# Reshaping a nanobody against the ATP synthase epsilon chain

Our target is the ATP synthase epsilon chain from Micrococcales.

Target sequence: MAQLEVDLVDTDGTIWSGEARQVSAPASDGEIGILAGHTPVLSVLRHGEVRVIEAGGAVHRWSVEGGFLSVDGDQVTVVVDAAEAVAAGTSGR

Starting nanobody, numbered sequentially along the chain: QVQLQESGGGLVQPGGSLRLSCAASGFTFSDDDLSWVRQAPGEGREWVSYIHARTGEPYYARSVKGRFTIARDNVKNTLYLLMDSLKSDDTAVYYCARLVRDAREGRLFLHWGQGTQVTVSS

Predicted starting complex, target first:
């Protein structure tokens, strides 16, 4: 149980797909973090940041306006209305 | 060969109700996550509702929760969206969408129906 299979999609198609060790997302009651072996969950997302940490440690971040997160087994599907990539490693704040 | 066809749209007054249908051919609904997406005039597309293939659990956008109900009928191979307490902000083309994993590429793709117009006008 080492990795998640992640798909991040918007209404135009796939934004990102790959293997990850962690996904975090802005659920309605706060940030939710998903690791391999997580119990099934379906959540409504608020405006906030989705983060995907690859097995090799690379971090991908998107600002999202809302959507859904689905977890079942090690498959994570994040569907969003809109997403904007956040530049990695250069944020001053 | 795989086809999605929406129907049931139309003109309705605020507070009214409609039932949308999405008939599918060429696949079995029980294997796919299914959703409704809408696009209002001059707007981007918005996820409305989602139903999980394995568990059957429904999810709704905050703007429609409590007013809309997603349901599927695997015998008739049809997805439904029951819309109550309609508001002018619900005016849009409504699409049925299927989330498909392409085994060759390993990616999740969206398969769209043709859309049905819902107009809520006072």
């Amino acid at each position: 149980m080492a990795q998640l299979e992640v798909d991040l999609v918007d209404t135009d198609g796939t934004i990102w797909s790959g293997e990850a060790r962690q996904v975090s997302a802005p659920a309605s009651d706060g940030e939710i973090g998903i690791l391999a072996g997580h119990t099934p969950v379906l959540s409504v997302l608020r405006h906030g940041e989705v983060r995907v940490i690859e097995a090799g440690g690379a971090v991908h971040r998107w600002s999202v306006e809302g959507g859904f997160l689905s977890v079942d087994g090690d498959q994570v599907t994040v569907v969003v209305d809109a997403a904007e990539a956040v530049a990695a490693g250069t944020s001053g704040r | 060969q795989v086809q999605l066809q929406e129907s049931g749209g139309g003109l309705v007054q605020p507070g009214g109700s409609l039932r949308l249908s999405c008939a599918a051919s060429g696949f079995t609904f029980s294997d796919d996550d299914l959703s409704w997406v809408r696009q209002a005039p001059g707007e981007g597309r918005e996820w409305v509702s989602y139903i999980h293939a394995r568990t059957g659990e429904p999810y709704y956008a905050r703007s429609v929760k409590g007013r809309f109900t997603i349901a599927r009928d695997n015998v008739k191979n049809t997805l439904y969206l029951l819309m109550d307490s309609l508001k002018s902000d619900d005016t849009a083309v409504y699409y049925c969408a299927r989330l498909v994993r392409d085994a060759r590429e390993g990616r999740l793709f969206l398969h769209w129906g043709q859309g049905t117009q819902v107009t809520v006008s006072s």

Every structure and binding outcome here is a computed prediction, and none has been checked by experiment.

## Trial 1: R54W/R101F

We compare R54W/R101F with the baseline, meaning the best design so far, which for now is the starting nanobody. Its predicted binding is worse. Two binder arginines, in CDR2 and CDR3, give up their positive charges for aromatic rings. The target is rich in acidic residues, so losing those charges may hurt, but neither design docks reliably enough to tell us. We keep both arginines.

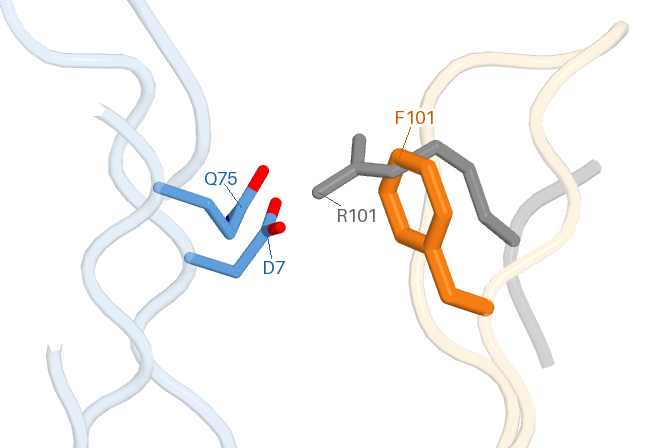
R101F is shown with target D7 and Q75, with the old side chain gray, the new one orange and target residues blue. These views use one predicted model apiece and draw its polar contacts as dashes; the text counts only contacts that most of the models share.

## Trial 2: L99I/E105L

For L99I/E105L, the computed binding outcome against the baseline is a loss. Both mutations sit in the binder's CDR3: one moves a side-chain branch closer to the backbone, and the other replaces an acid with a hydrophobic group. We have no dependable contacts to explain the result, and we drop the pair.

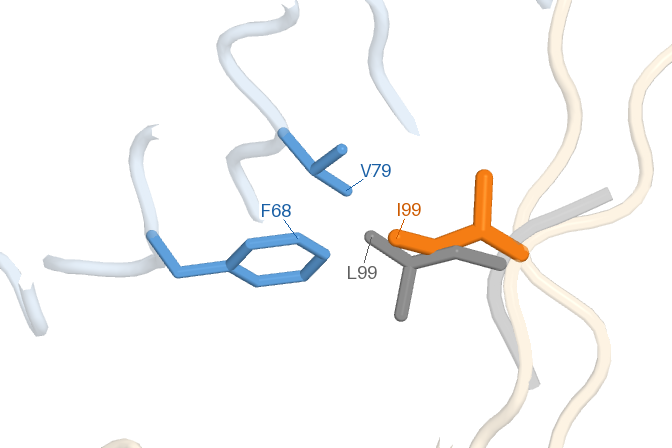
L99I appears with target F68 and V79, with the old binder laid onto the new pose.

## Trial 3: Y50K/L108I

With Y50K/L108I, the modelled grip on the target loosens. The binder exchanges a CDR2 aromatic ring for a flexible, charged lysine, and a CDR3 leucine for its isomer. The first is the bigger chemical change, but the docking is uncertain and we cannot assign blame from this pair alone. The baseline stands.

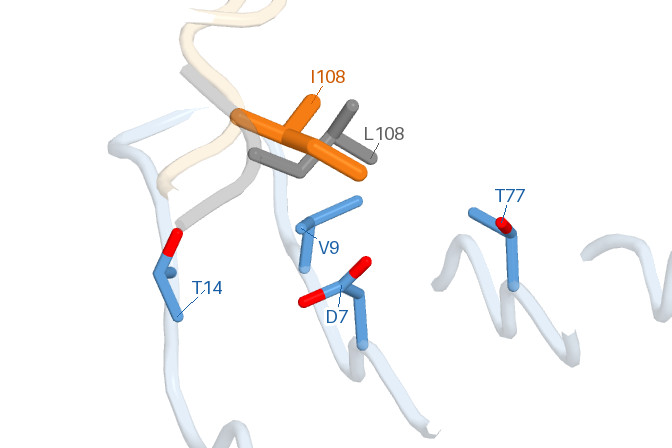
L108I is drawn with target D7, V9, T14 and T77.

## Trial 4: Y50W/R107E

Y50W/R107E is, by prediction, probably a worse binder. This time binder position 50 stays aromatic but grows, while position 107 in CDR3 reverses its charge. Either the bulk or an extra acid near an acidic target could be costly, though no trustworthy geometry backs either idea. Neither mutation is kept.

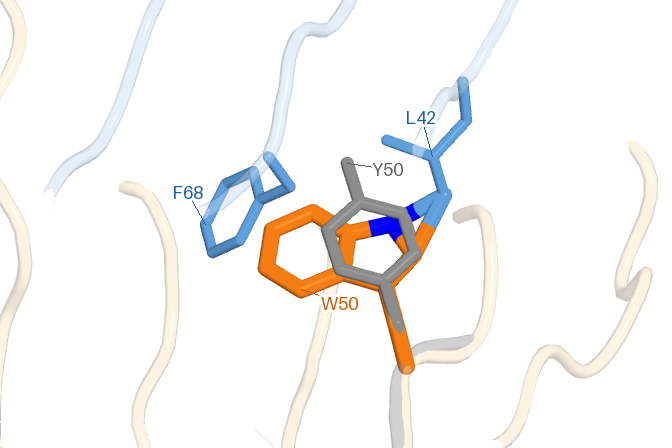
Y50W is shown with target L42 and F68, with the old binder superimposed on the new pose.

## Trial 5: R101Q

Set against the baseline, R101Q is judged worse in predicted binding. Glutamine can still form hydrogen bonds, but it is shorter than arginine and neutral. Because this CDR3 mutation comes alone, we can infer that charge or reach matters at binder position 101, even with the complex unresolved. R101 stays.

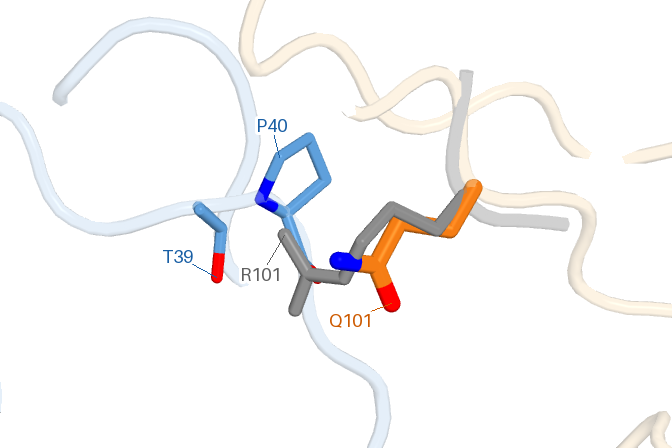
R101Q appears with target T39 and P40, with the old binder overlaid on the new pose.

## Trial 6: L99H

The predicted outcome for L99H is a loss of binding relative to the baseline. A polar ring replaces a hydrophobic side chain near the start of the binder's CDR3. Leucine may support the loop or a surface facing the target, but the models are too uncertain to say which. We keep it.

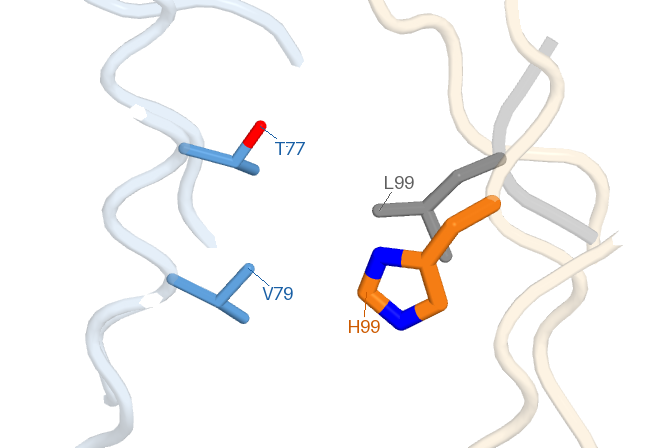
L99H is drawn with target T77 and V79.

## Trial 7: Y59F/R101T

Y59F/R101T weakens the nanobody's predicted hold on the target. The binder loses a hydroxyl in CDR2 and a long, charged side chain in CDR3. We cannot read contacts with confidence here. R101Q makes the missing arginine a reasonable suspect, but Y59F may contribute too, and both are discarded.

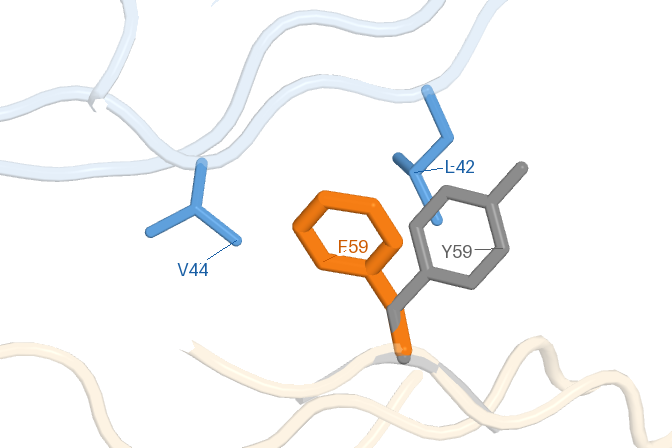
Y59F is shown with target L42 and V44, with the old binder laid onto the new pose.

## Trial 8: L99G

The calculation marks L99G as probably a poorer binder. Glycine removes the side chain altogether and makes the CDR3 backbone more flexible. There is still no settled binding mode, but together with L99H, this suggests that leucine's hydrophobic bulk is useful at binder position 99. The baseline is unchanged.

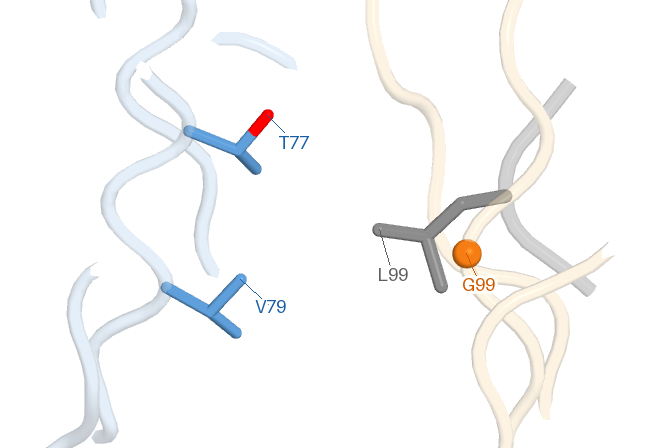
L99G appears with target T77 and V79.

## Trial 9: H52N/L108I

When H52N/L108I is compared with the baseline, its predicted binding comes out about equivalent. Both binder mutations are modest: position 52 in CDR2 stays polar, and position 108 in CDR3 stays hydrophobic. They may each be tolerated, or they may offset one another, and the uncertain docking cannot decide. If L108I is tolerated, Y50K becomes the likelier cause of the loss in trial 3. We carry neither forward.

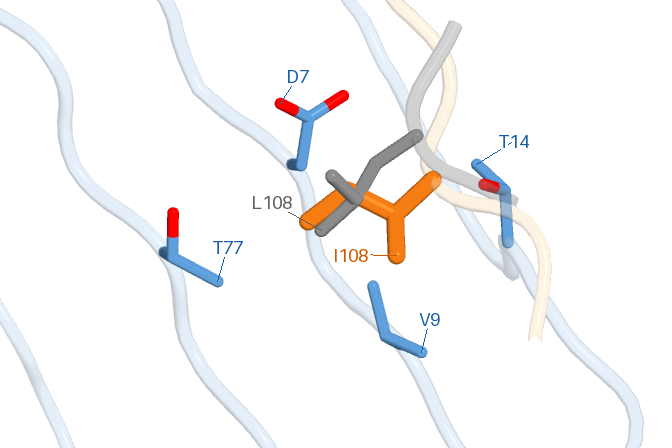
L108I is shown with target D7, V9, T14 and T77.

## Trial 10: Y59M/L99N

Y59M/L99N gives a loss in computed binding against the baseline. The binder trades a flat CDR2 ring for a flexible chain, and its CDR3 leucine for a small amide. The result fits the apparent preference for L99, although without reliable contacts we cannot separate the two effects. We set both aside.

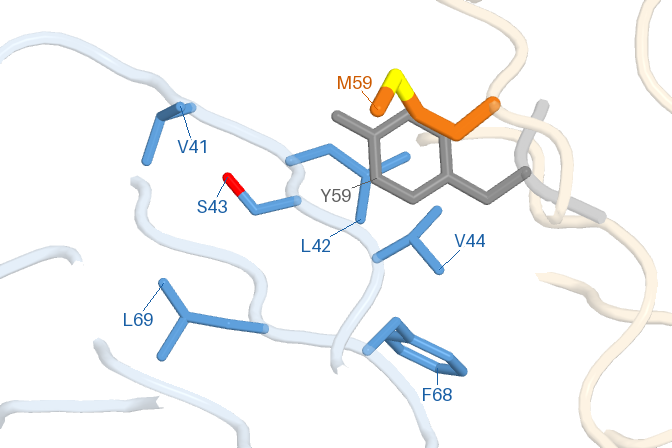
Y59M is drawn with target V41, L42, S43, V44, F68 and L69.

## Trial 11: L108P

With L108P, the predicted grip slackens. Proline restricts the backbone and lacks the amide hydrogen that other residues can donate to a hydrogen bond. Either property could disturb the binder's CDR3, though this is an inference from chemistry, since the placement on the target remains doubtful. L108 stays.

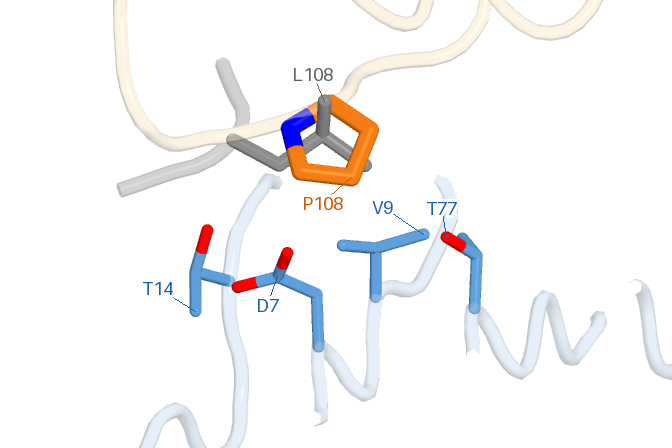
L108P appears with target D7, V9, T14 and T77.

## Trial 12: E57L

E57L is, by prediction, probably a far better binder. With glutamate at this CDR2 position, the nanobody has no convincing placement on the target. With leucine it has one, and binder L57 rests against target V41 and L42.

Why might one side chain matter so much? Both of those target residues are hydrophobic. A glutamate pressed against them would have to shed water with no charged partner in return, whereas leucine covers them with a matching nonpolar surface. Removing an acid may also ease repulsion from the target as a whole. The mutation comes alone, so it earns the credit, and the E57L design becomes our baseline.

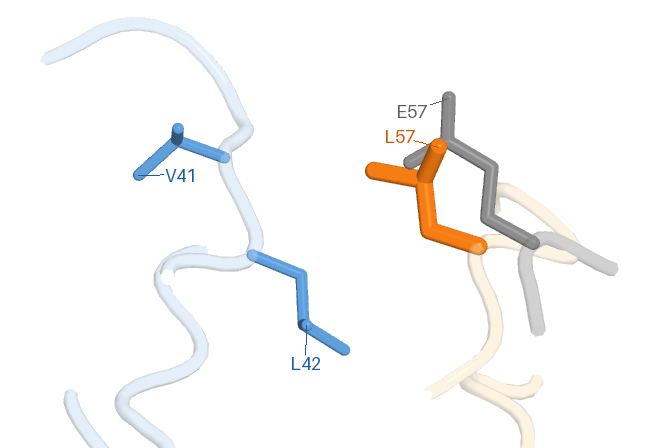
E57L is shown with target V41 and L42.

## Trial 13: F109V

Against this new baseline, F109V is judged worse in predicted binding. Neither phenylalanine nor valine at this CDR3 position makes a consistent contact with the target, so we look elsewhere. Binder W47 leaves target D10 and picks up F68 and V80. Binder H52 gains a contact with target L42 as binder Y50 loses its own, and binder L57 lets go of target V41.

One reading is that the F109 ring supports the binding surface from within the nanobody, so that shrinking it shifts other side chains. We keep F109.

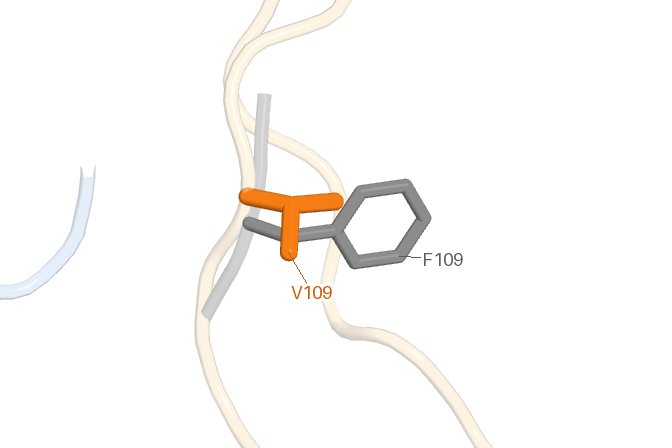
F109V is shown with no target residue close enough to be drawn.

## Trial 14: P58I/V100A

The computed binding outcome for P58I/V100A, relative to the baseline, is a large gain. Binder position 58, in CDR2, only grazes target L42, whether it is proline or isoleucine. Position 100, in CDR3, has no lasting target contact as either valine or alanine. The direct contacts therefore do not explain the gain.

The differences appear in the binder's framework. W47 adds a contact with target V80, and E46 comes up against target D81, which also brings two negative charges uncomfortably close. Releasing proline's backbone constraint, or trimming the valine, may let the nanobody seat itself better, but we cannot credit either individually. Both join E57L in the baseline.

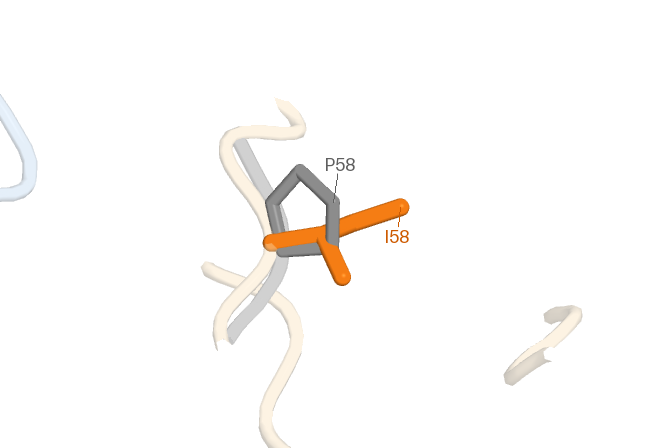
P58I appears with no target residue near enough to be drawn.

## Trial 15: R101N

R101N loosens the modelled grip on the target. In the baseline, this CDR3 arginine forms a salt bridge with target D7, lies against Q75 and hydrogen-bonds to T77. Asparagine manages only a glancing touch on D7. Elsewhere, binder E46 loses its packing against target D81.

A short, neutral amide apparently cannot replace arginine's reach and charge. That reading also fits the earlier loss with glutamine and the paired losses involving phenylalanine and threonine, since none of them is positively charged. R101 stays.

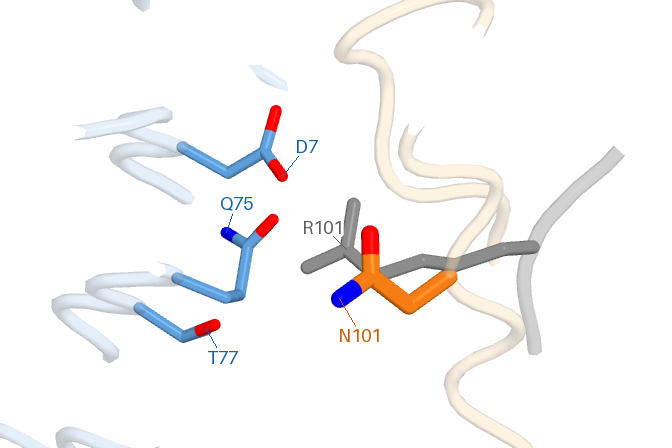
R101N is drawn with target D7, Q75 and T77.

## Trial 16: H52Y/Y59W

The prediction marks H52Y/Y59W as probably a far worse binder. In the baseline, binder H52 sits against target D72, while binder Y59 lies across target L42, V44, G67 and F68. With both CDR2 rings enlarged, the nanobody no longer finds a dependable position on the target.

Crowding of a closely fitted surface is a plausible cause, but either mutation, or both, could be responsible. We keep H52 and Y59.

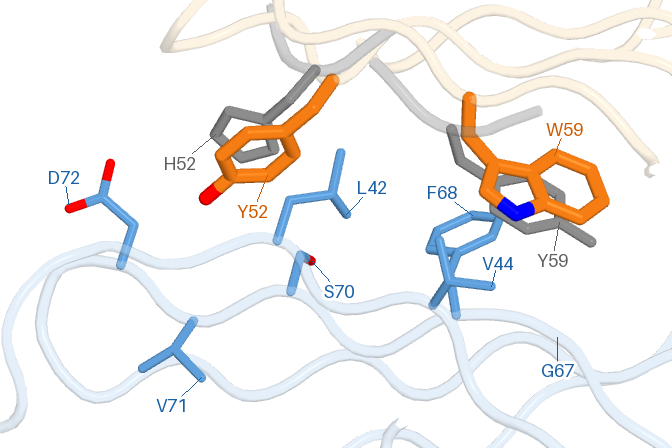
Y59W and H52Y are shown with target L42, V44, G67, F68, S70, V71 and D72.

## The final design: E57L/P58I/V100A

The best design overall carries E57L/P58I/V100A. Its predicted binding is far better than that of the starting nanobody, and its interface is modelled with confidence.

Final sequence: QVQLQESGGGLVQPGGSLRLSCAASGFTFSDDDLSWVRQAPGEGREWVSYIHARTGLIYYARSVKGRFTIARDNVKNTLYLLMDSLKSDDTAVYYCARLARDAREGRLFLHWGQGTQVTVSS

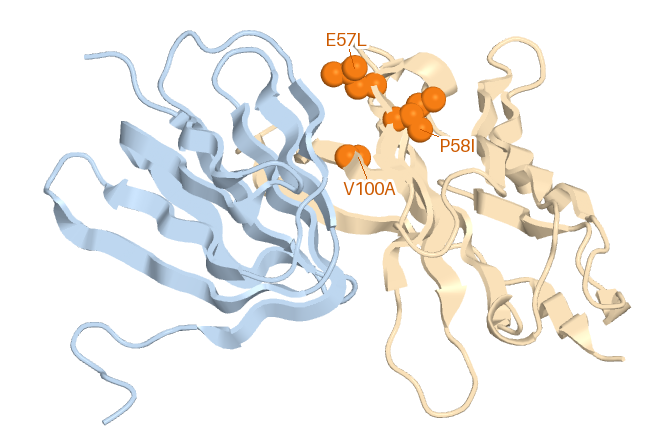
The whole final complex is shown with the target pale blue, the binder pale orange and the E57L/P58I/V100A side chains as orange spheres.

So what does this target want? First, the predictions favor hydrophobic and aromatic side chains in CDR2, covering the target's nonpolar strand residues. Binder L57 meets target V41 and L42, binder Y50 meets L42 and F68, and binder Y59 spans L42, V44, G67 and F68. Leucine at 57 has the clearest support, since the two tyrosines are only ever changed alongside another residue.

Second, they favor positive charges that reach the target's acids. Binder R101 pairs with target D7, R54 with target D72, and framework R45 with target D12. R101 is the best tested, whereas the case for R45 rests on the modelled structure alone.

Third, the modelled interface relies on further packing and on backbone hydrogen bonds. Framework W47 lies against target D10, T11 and V79 through D81, and hydrogen-bonds with V80 and D81. Binder L108 touches target D7 and V9 and makes a backbone hydrogen bond to T14. Binder H52, T55 and W112 add contacts with target D72, P40 and T11, respectively. Behind this surface, the predictions favor keeping binder L99 and F109 and taking I58 and A100 together.

Finally, they argue against glutamate at binder position 57, a neutral replacement for R101, histidine or glycine at 99, proline at 108, valine at 109, and larger rings at 52 and 59 together. In short, the favored binder covers the hydrophobic patch, meets the surrounding acids with arginines, and keeps the residues that appear to hold its loops in shape.